# Side-chain replacements in an antibody Fv designed against a staphylococcal autolysin GW domain

The starting design was an antibody Fv modelled against a GW domain of the bifunctional autolysin of Staphylococcus epidermidis, with loops from both variable domains lying across the target's strands and adjoining loops.

Target sequence: KQTQSIGKYSVKPTNNGLYSIAWGTKNQQLLAPNTLANQAFNASKAVYVGKDLYLYGTVNNRTGWIAAKDLIQNST

Starting design: VH: EVQLVESGGGLVQPGGSLRLSCAASGFTYSLTESNWVRQAPGKGLEWVGQIINLGPSTTTHYAESVKGRFTISRDDSKNSLYLQMNSLKTEDTAVYYCARRSIIDREDYYWGQGTTVTVSS VL: DIVMTQTPLSLSVTPGQPASISCKSSQSLKTLLGIYLLNWVLQKPGQSPQRLIYEASNRDSGVPDRFSGSGSGTDFTLKISRVEAEDVGVYYCMQDVDGLTFGQGTKLEIK

Folding the sequences together gives this model.
């Protein structure tokens, strides 16, 4: 099934990284924060874990979860 | 520039219904939190309810005082938020504000000018 | 339900002097990511509300740096380092962990 885009975002320079699961620990980290700064993140779904929002999508040819607080909405 | 404009307020008798609208311009976000907040004359701010849009997923939550009587909805084609108010009571008399934000762009929070609802016999 | 208790309810301040408003919540406002979902809202006379502070300590766009928020857990403070005439109005703390709940408001006046 084709994943529906829910937006394109930029990753903040100060971010927590890309993870294989929402609210992942260091051992679930797929991409480190410094590799993500200012990179385009194309989101396909969002979920709340408690009161924290996470988005699932692609960045730097990897797919995974990032905290919404680490994203900026692209205005272009 | 983002603008929110409420409308639909007026005078209504207890037990009646009104539908408020909040028309948005410049508010073009995919993931949104939208709230209705009211203020009775001379009183503080009181939350009425919210609609959270996560794309394919939409959820609503209401204050206990309006649950079962009020319904929040949205129409993306008109970039509008609605509050359907049924079984109105005198204590629902207030200025009603819509307040909306992008869930992602957290440093901005937008309010409309308010629309007045008066419930009296 | 989360109860928000604000003190003082009224404040009269000489221009140029600091002001401080306290807000206590009936339960922790901290998320698992360590975010405090506490906001400060100002309603100037005859105007719609406007948010000043989100996530306890972050200023909204365009909010002057004389406004600062602090606190953690259940105890939060809004400070105005030098009150100006345009700061008059009613200040509300507001939680957004479970719906929105406002404190009673603090009316700030210039004396």
């Amino acid at each position: 099934k084709q994943t529906q885009s829910i937006g394109k975002y930029s990753v903040k320079p100060t971010n927590n990284g890309l993870y294989s699961i929402a609210w992942g620990t260091k051992n679930q980290q797929l991409l480190a924060p410094n590799t993500l700064a200012n990179q385009a993140f194309n989101a396909s779904k969002a979920v709340y874990v408690g009161k924290d929002l996470y988005l699932y999508g692609t960045v730097n040819n990897r797919t995974g979860w990032i905290a919404a607080k680490d994203l900026i909405q692209n205005s272009t | 520039e983002v603008q929110l404009v409420e409308s639909g307020g007026g005078l209504v008798q207890p037990g009646g219904s009104l539908r408020l609208s909040c028309a948005a311009s410049g508010f073009t976000y995919s993931l949104t939190e939208s709230n209705w907040v009211r203020q009775a004359p001379g009183k503080g701010l009181e939350w009425v309810g919210q609609i959270i849009n996560l794309g394919p997923s939409t959820t609503t939550h209401y204050a206990e005082s309006v649950k079962g009587r009020f319904t929040i909805s949205r129409d993306d084609s008109k970039n509008s938020l609605y509050l359907q108010m049924n079984s109105l009571k005198t204590e629902d008399t207030a200025v009603y504000y819509c307040a909306r934000r992008s869930i992602i762009d957290r440093e901005d929070y937008y309010w409309g000018q308010g629309t007045t609802v008066t419930v009296s016999s | 339900d989360i109860v928000m208790t604000q003190t003082p309810l009224s404040l009269s301040v000489t221009p140029g002097q600091p002001a401080s408003i306290s807000c206590k919540s009936s339960q922790s406002l901290k998320t698992l990511l360590g975010i405090y979902l506490l906001n400060w809202v100002l309603q100037k006379p005859g105007q719609s509300p406007q948010r000043l502070i989100y996530e306890a300590s972050n200023r909204d766009s365009g909010v002057p740096d004389r406004f600062s928020g602090s606190g953690s857990g259940t105890d939060f403070t809004l400070k105005i380092s030098r009150v100006e005439a345009e700061d008059v109005g009613v200040y509300y703390c507001m939680q957004d962990v479970d719906g929105l709940t406002f404190g009673q408001g603090t009316k700030l006046e210039i004396k």

All structures and outcomes were computed rather than measured, with the effect of each replacement inferred from the predicted interface. Numbering is sequential along each chain, and binder residues are marked VH or VL.

In the starting model, VH Ile104 lay among target Tyr9, Leu55, Ala68, Leu71, Ile72 and Gln73. VH Leu31 rested against target Ile6 and Leu55, and VH Leu54 against target Tyr48 and Leu53. The light chain gathered around target Asp52, which was hydrogen-bonded to VL Thr31 and to the backbone of VL Leu32 and VL Leu33, while VL Val97 met the neighbouring target Lys51. Each trial was compared with the parent, meaning the best design up to that point.

Trial 1. VL T31Y, in CDR-L1, came out far behind the parent in the prediction. The threonine had both lain against target Asp52 and hydrogen-bonded to it, whereas the tyrosine variant could not be placed reliably on the target. Its contacts were therefore unknown, but an aromatic ring was probably too bulky for a loop that approached the target so closely.

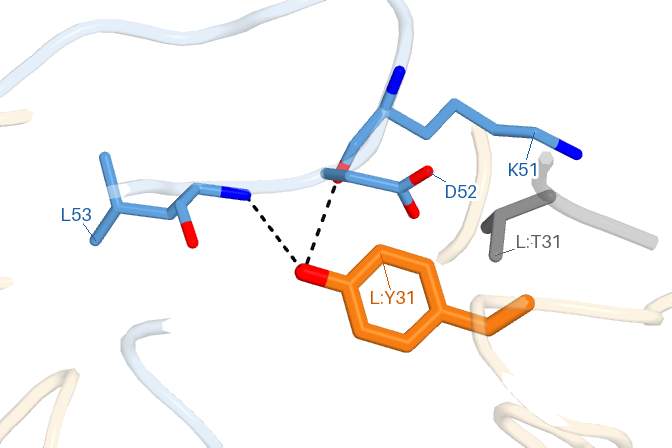
VL T31Y is shown with target Lys51, Asp52 and Leu53, the old side chain in gray, the new one in orange and the target residues in blue. These views use one predicted model apiece and draw its polar contacts as dashes; the description keeps to bonds found in a majority of the models.

Trial 2. VL T31S was predicted to be neutral. Serine kept the hydrogen bond to target Asp52 but, lacking threonine's methyl group, lost the packing against it, while VL Leu32 gained contact with target Val49. This suggested that a small hydroxyl-bearing side chain was sufficient and the methyl group dispensable. The parent kept its threonine.

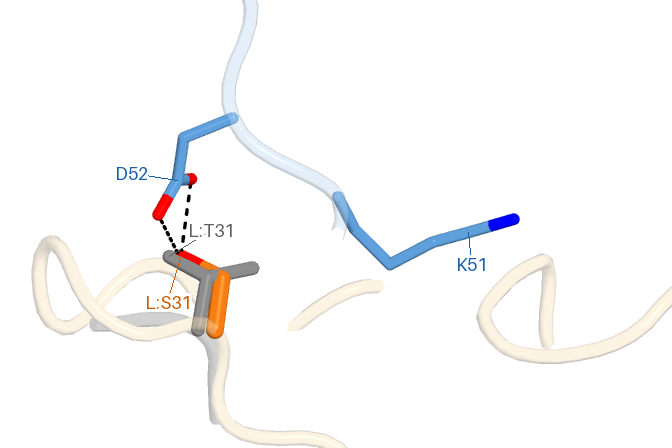
VL T31S is shown beside target Lys51 and Asp52.

Trial 3. VL T31E gave a far poorer predicted binder and was discarded. The model yielded no dependable arrangement in place of the threonine's close fit with target Asp52. Glutamate is longer than threonine and would bring a negative charge up to the aspartate, so crowding and repulsion were both plausible causes.

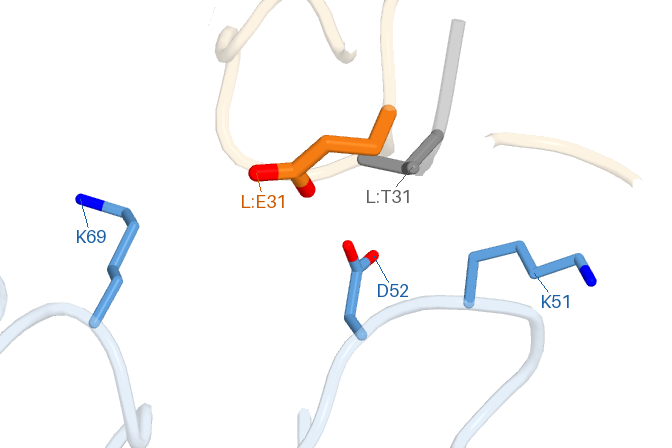
VL T31E is shown with target Lys51, Asp52 and Lys69.

Trial 4. VH R106K, in CDR-H3, came out about level with the parent. The arginine had leaned on target Lys69 and hydrogen-bonded to its backbone, but had also sat near the like charge of target Lys12. Lysine only grazed target Lys69, and packing was lost between VH Leu54 and target Leu53, VH Ile104 and target Leu71, and VH Asp105 and target Gln73. The arginine's favourable and unfavourable interactions may have roughly cancelled. The replacement was not kept.

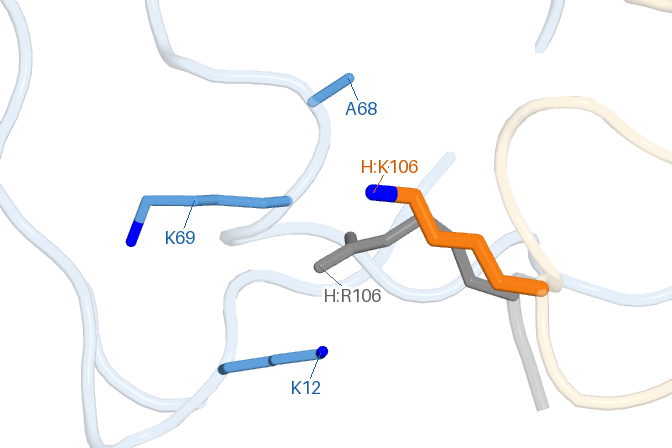
VH R106K is shown with target Lys12, Ala68 and Lys69.

Trial 5. VL L37Q, in CDR-L1, left the prediction essentially unchanged and was not adopted. Leucine and glutamine each made only glancing contact with target Lys51, so polarity seemed to matter little at this peripheral position. Elsewhere, VH Ser30 lost its hydrogen bond to the backbone of target Ile6 without evident cost.

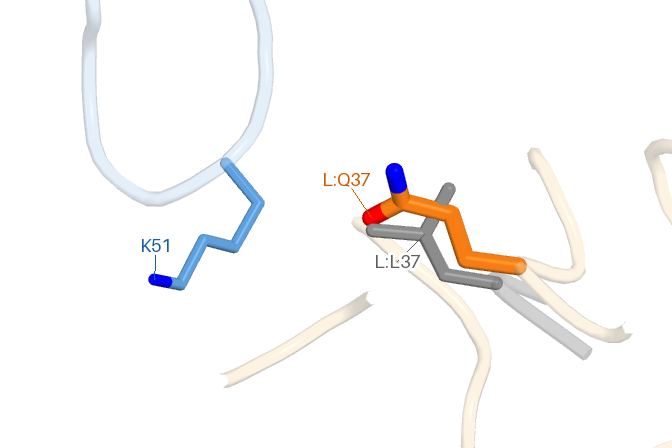
VL L37Q is shown beside target Lys51.

Trial 6. VL D98E, in CDR-L3, was predicted to be neutral. The aspartate had just reached target Lys51, and the glutamate made no lasting contact with the target. Lengthening the acidic side chain thus produced no stable ion pair with the lysine, and the aspartate stayed.

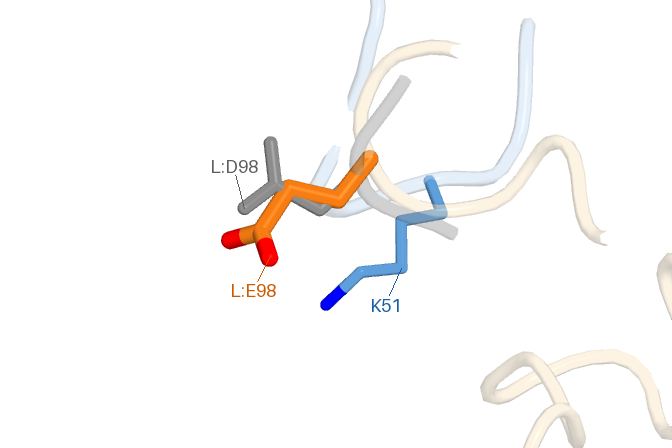
VL D98E is shown beside target Lys51.

Trial 7. VH Y29H, in CDR-H1, was neither a better nor a poorer predicted binder. Both rings merely brushed target Gln73. VH Ile104 drew away from target Leu71 and Gln73, and VH Asp105 lost its hydrogen bond to the latter's backbone, but these losses were not reflected in the outcome. The tyrosine was retained.

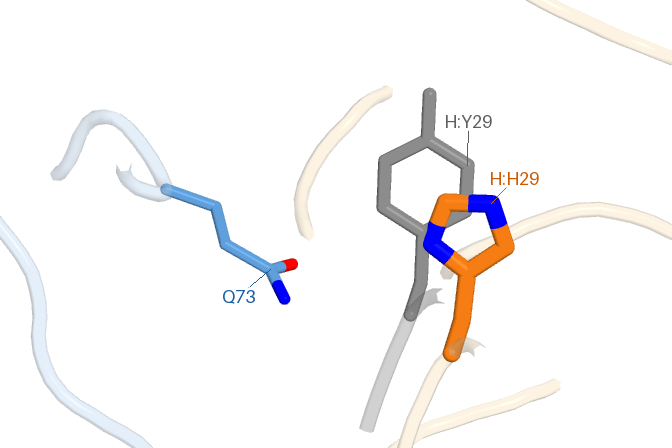
VH Y29H is shown beside target Gln73.

Trial 8. VH D105N, in CDR-H3, came out ahead in the prediction and became the new parent. Like the aspartate, the asparagine lay against target Gln73 and hydrogen-bonded to its backbone, while neighbouring VH Ile104 lost its contact with that glutamine. The contacts did not explain the gain. One possibility was that a neutral amide, which is easier to remove from water than a carboxylate, better suited this uncharged stretch of target loop.

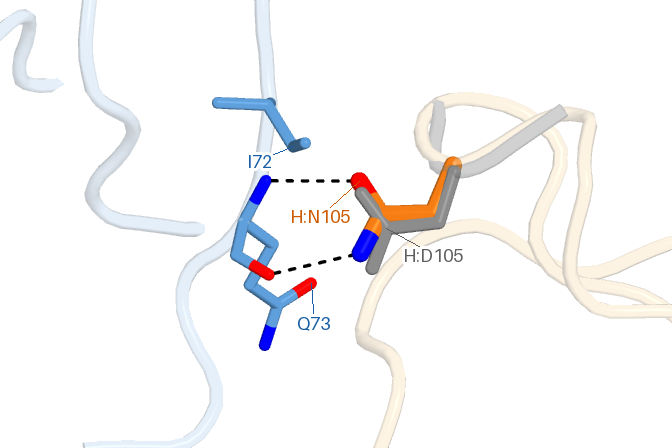
VH D105N is shown with target Ile72 and Gln73.

Trial 9. VL D98Q made no appreciable difference to the prediction and was not carried forward. Glutamine, like aspartate, stayed at the fringe of target Lys51, suggesting that the negative charge contributed little in this parent. Elsewhere, VH Ser30 exchanged its hydrogen bond to target Ile6 for a backbone one to target Gln73, VL Leu32 reached target Val49, and VH Arg106 stopped packing against target Lys69.

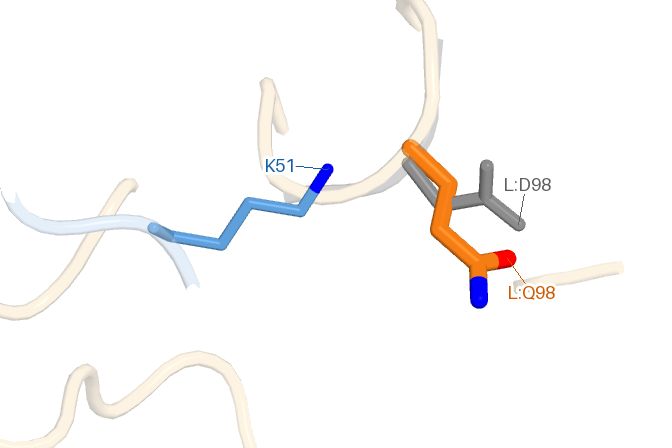
VL D98Q is shown beside target Lys51.

Trial 10. VH S30I, in CDR-H1, was predicted to be beneficial. The serine had hydrogen-bonded to the backbone of target Ile6, a strand residue, and the isoleucine packed against that residue instead. Nonpolar contact here, next to VH Leu31, was probably worth more than a hydrogen bond that had already been lost without penalty in trials 5 and 9. The replacement joined VH D105N in the parent.

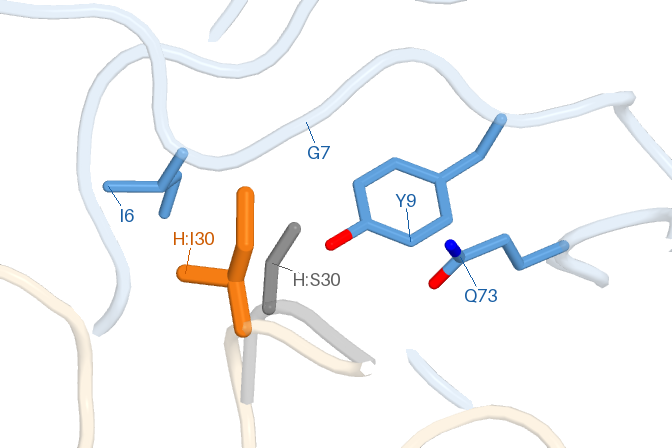
VH S30I is shown with target Ile6, Gly7, Tyr9 and Gln73.

Trial 11. VH L31T, in CDR-H1, was predicted to be strongly deleterious and was rejected. The leucine had covered target Ile6 and Leu55, whereas the threonine found no stable partner and the Fv shifted on the target. VH Ile30 moved from target Ile6 to Gln4, and VH Leu54 from target Leu53 to Val47. VH Ile103 gained contact with target Tyr48, and VH Ile104 left target Tyr9. The leucine appeared to anchor the heavy chain on a hydrophobic patch in a way that the shorter, more polar threonine could not.

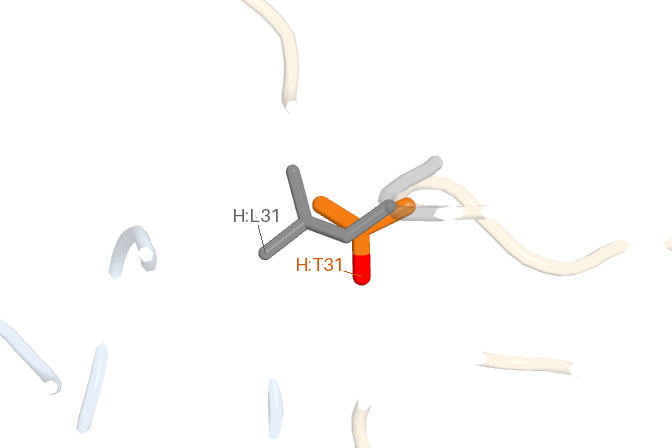
VH L31T is shown with the parent superimposed on the variant's pose and no target residue drawn.

Trial 12. VL L37E came out even with the parent, which was retained. The leucine lay against target Lys51 in this parent, but the glutamate held no persistent contact despite its complementary charge. Elsewhere, VH Thr28 hydrogen-bonded to the backbone of target Thr76, VH Leu54 reached target Ala46, and VH Ile104 regained target Gln73. As in trial 5, the leucine seemed dispensable.

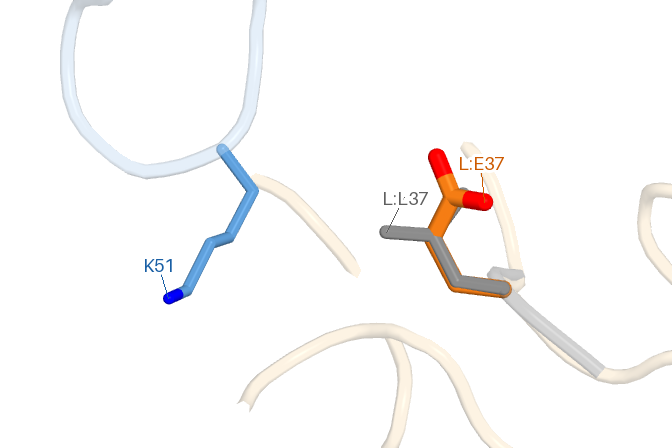
VL L37E is shown beside target Lys51.

Trial 13. VL T31S, now made in the VH S30I/D105N parent, was again predicted to be neutral. Serine preserved the hydrogen bond to target Asp52 without the packing, and VL Leu32 again picked up target Val49. The backbone hydrogen bond to target Lys51 passed from VL Val97 to VL Asp96. Tolerance of serine therefore held in both backgrounds, although the threonine remained in place.

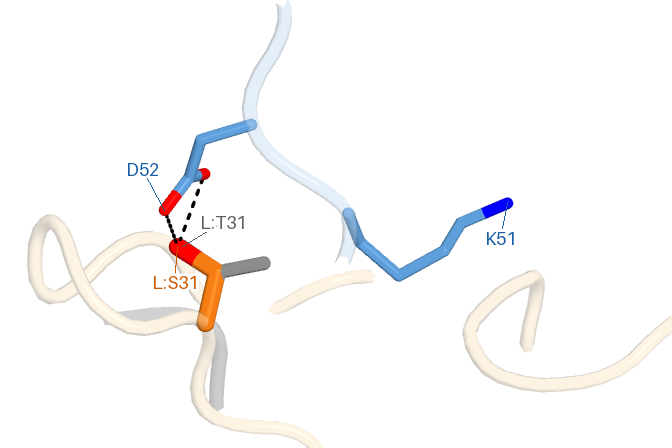
VL T31S is shown with target Lys51 and Asp52.

Trial 14. VH I104V, in CDR-H3, was about as good a predicted binder as the parent and was not adopted. Valine, one carbon smaller, kept contact with target Tyr9 and Leu71 but no longer reached target Leu55, Ala68 or Ile72. VH Leu54 also parted from target Leu53, and VL Ile35 from target Lys69. New packing of VH Asn105 against target Ile72 and a hydrogen bond from VH Thr28 to target Thr76 may have compensated. The breadth of the isoleucine's contacts was thus a poor guide to the cost of trimming it.

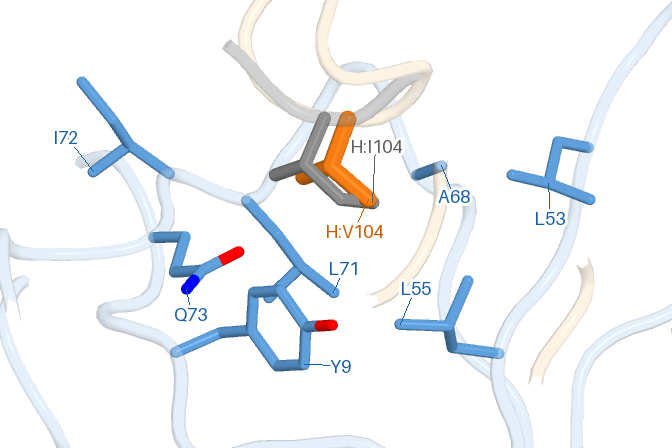
VH I104V is shown among target Tyr9, Leu53, Leu55, Ala68, Leu71, Ile72 and Gln73.

Trial 15. VL V97Y, in CDR-L3, gave a better predicted binder and was carried forward. In the parent, the valine had offered only a backbone hydrogen bond to target Lys51. The tyrosine kept that bond and also packed against the lysine, which gained contact with VL Thr31 and lost it with VL Leu37. An aromatic ring presents a broad surface to the aliphatic part of a lysine, and better cover of this loop residue probably accounted for the improvement.

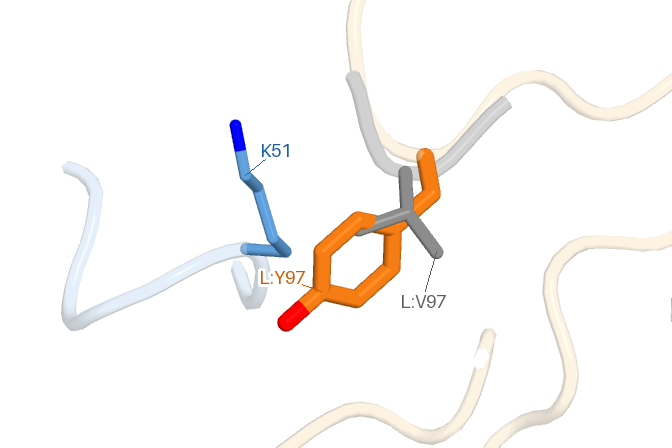
VL V97Y is shown beside target Lys51.

Trial 16. VL K30L, in CDR-L1, had no clear predicted effect and was not kept. Neither side chain engaged the target consistently, which probably explained why exchanging a charge for a hydrophobic group mattered so little. Contacts of VH Arg106 with target Lys69 and of VL Leu32 with target Trp23 lapsed without apparent penalty.

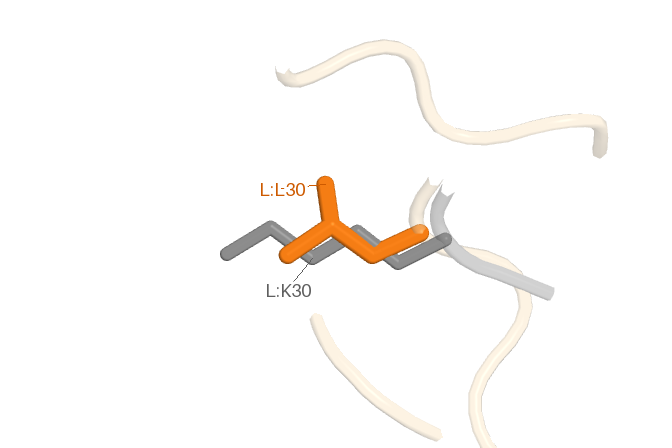
VL K30L is shown with no target residue near enough to be drawn.

Trial 17. VL L33Q, in CDR-L1, came out level in the prediction. Glutamine preserved the leucine's packing and backbone hydrogen bond with target Asp52. It gave up target Lys69 and instead lay against target Trp23 and Tyr54, hydrogen-bonding to the tyrosine. VH Arg106 and VL Ile35 also lost their packing with target Lys69, while VH Thr28 gained a backbone hydrogen bond to target Gln73. Gains and losses appeared to balance, and the leucine was retained.

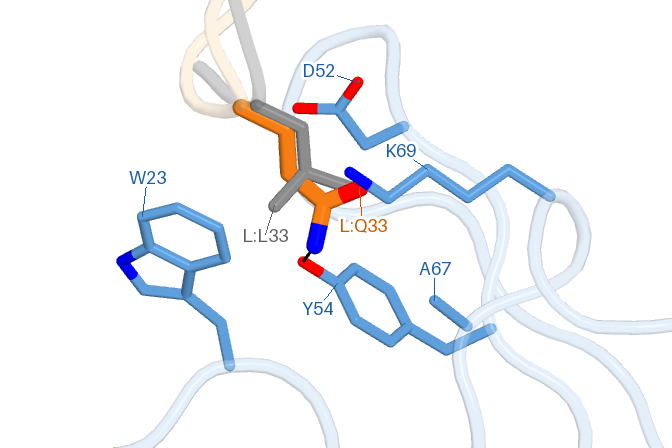
VL L33Q is shown with target Trp23, Asp52, Tyr54, Ala67 and Lys69.

Trial 18. VH P56L, in CDR-H2, was predicted to be neutral, leaving the parent unchanged. The proline had only skimmed target Ile6, whereas the leucine extended to target Gln4 and Lys45. Both are polar and flexible, and laying a hydrophobic side chain against them presumably offered little benefit.

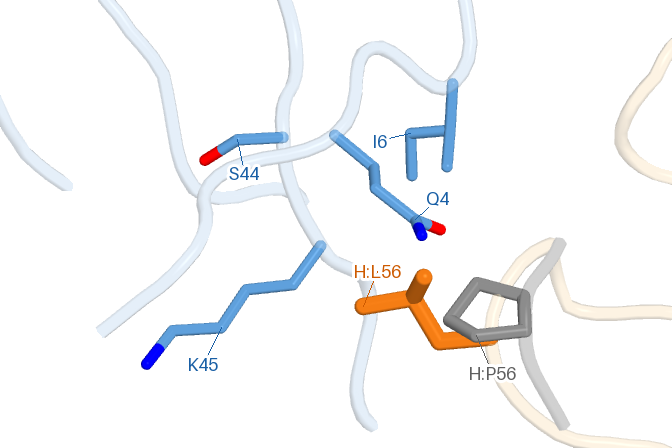
VH P56L is shown with target Gln4, Ile6, Ser44 and Lys45.

Trial 19. VL T31H fell far behind the parent in the prediction and was rejected. Histidine retained the threonine's packing against target Lys51 and Asp52 and its hydrogen bond to the aspartate. It added contact with target Gly50 and a hydrogen bond to the backbone of target Lys51. VL Tyr97 lost its packing against that lysine, which VL Leu37 regained, and VH Thr28 hydrogen-bonded to target Thr76. These contacts did not readily explain so large a drop. Taken with the tyrosine and glutamate variants, the result suggested that larger side chains fitted poorly here even when they could form hydrogen bonds.

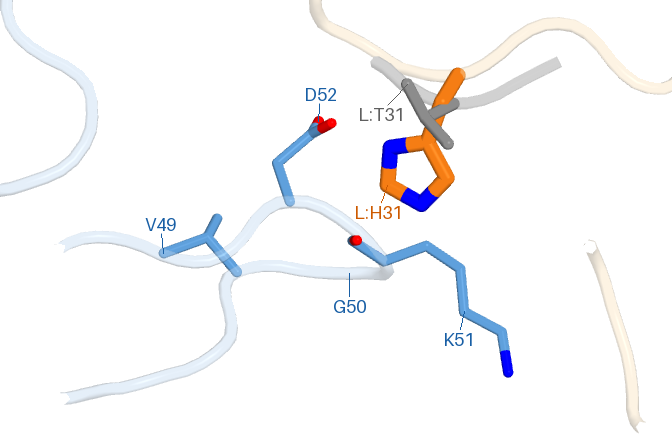
VL T31H is shown with target Val49, Gly50, Lys51 and Asp52.

The best design of the series combined VH S30I/D105N with VL V97Y. It came out far ahead of the starting design in the prediction, and its interface was modelled with moderate confidence.

Final design: VH: EVQLVESGGGLVQPGGSLRLSCAASGFTYILTESNWVRQAPGKGLEWVGQIINLGPSTTTHYAESVKGRFTISRDDSKNSLYLQMNSLKTEDTAVYYCARRSIINREDYYWGQGTTVTVSS VL: DIVMTQTPLSLSVTPGQPASISCKSSQSLKTLLGIYLLNWVLQKPGQSPQRLIYEASNRDSGVPDRFSGSGSGTDFTLKISRVEAEDVGVYYCMQDYDGLTFGQGTKLEIK

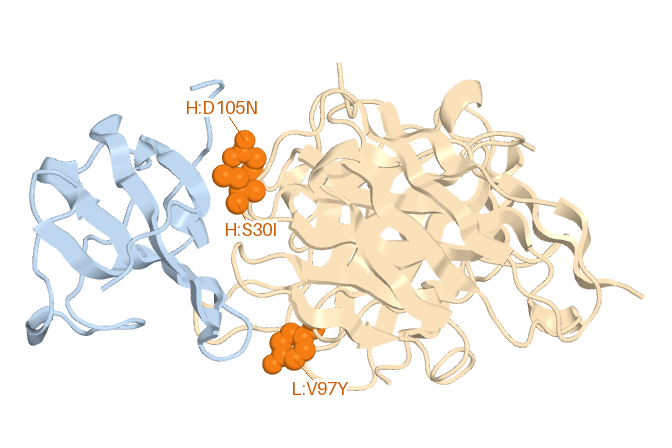
The whole final complex is shown with the target in pale blue, the binder in pale orange and the side chains that differ from the start as orange spheres.

On the heavy-chain side, the predictions favoured aliphatic side chains over the target's hydrophobic surface. Leucine at VH 31 covered target Ile6 and Leu55, and isoleucine was preferred to serine beside it at VH 30. Either isoleucine or valine served at VH 104 against target Tyr9 and Leu71. VH Leu54 lay on target Tyr48 and Leu53, although it was never varied. At VH 105, next to target Gln73, a neutral amide was preferred to an acid.

On the light-chain side, the predictions favoured a close fit around target Lys51 and Asp52. This involved threonine or serine at VL 31, backbone hydrogen bonds from VL Leu32 and VL Leu33 to the aspartate, and tyrosine at VL 97 against the lysine. VL Asp98 formed a salt bridge with target Lys51 in the final model, but replacing it in earlier parents had been neutral, so its value remained uncertain. The replacements tried at VH 29, 56 and 106 and at VL 30, 33 and 37 changed little. The choices to avoid, according to the predictions, were a bulky or acidic side chain at VL 31 and a short polar one such as threonine at VH 31.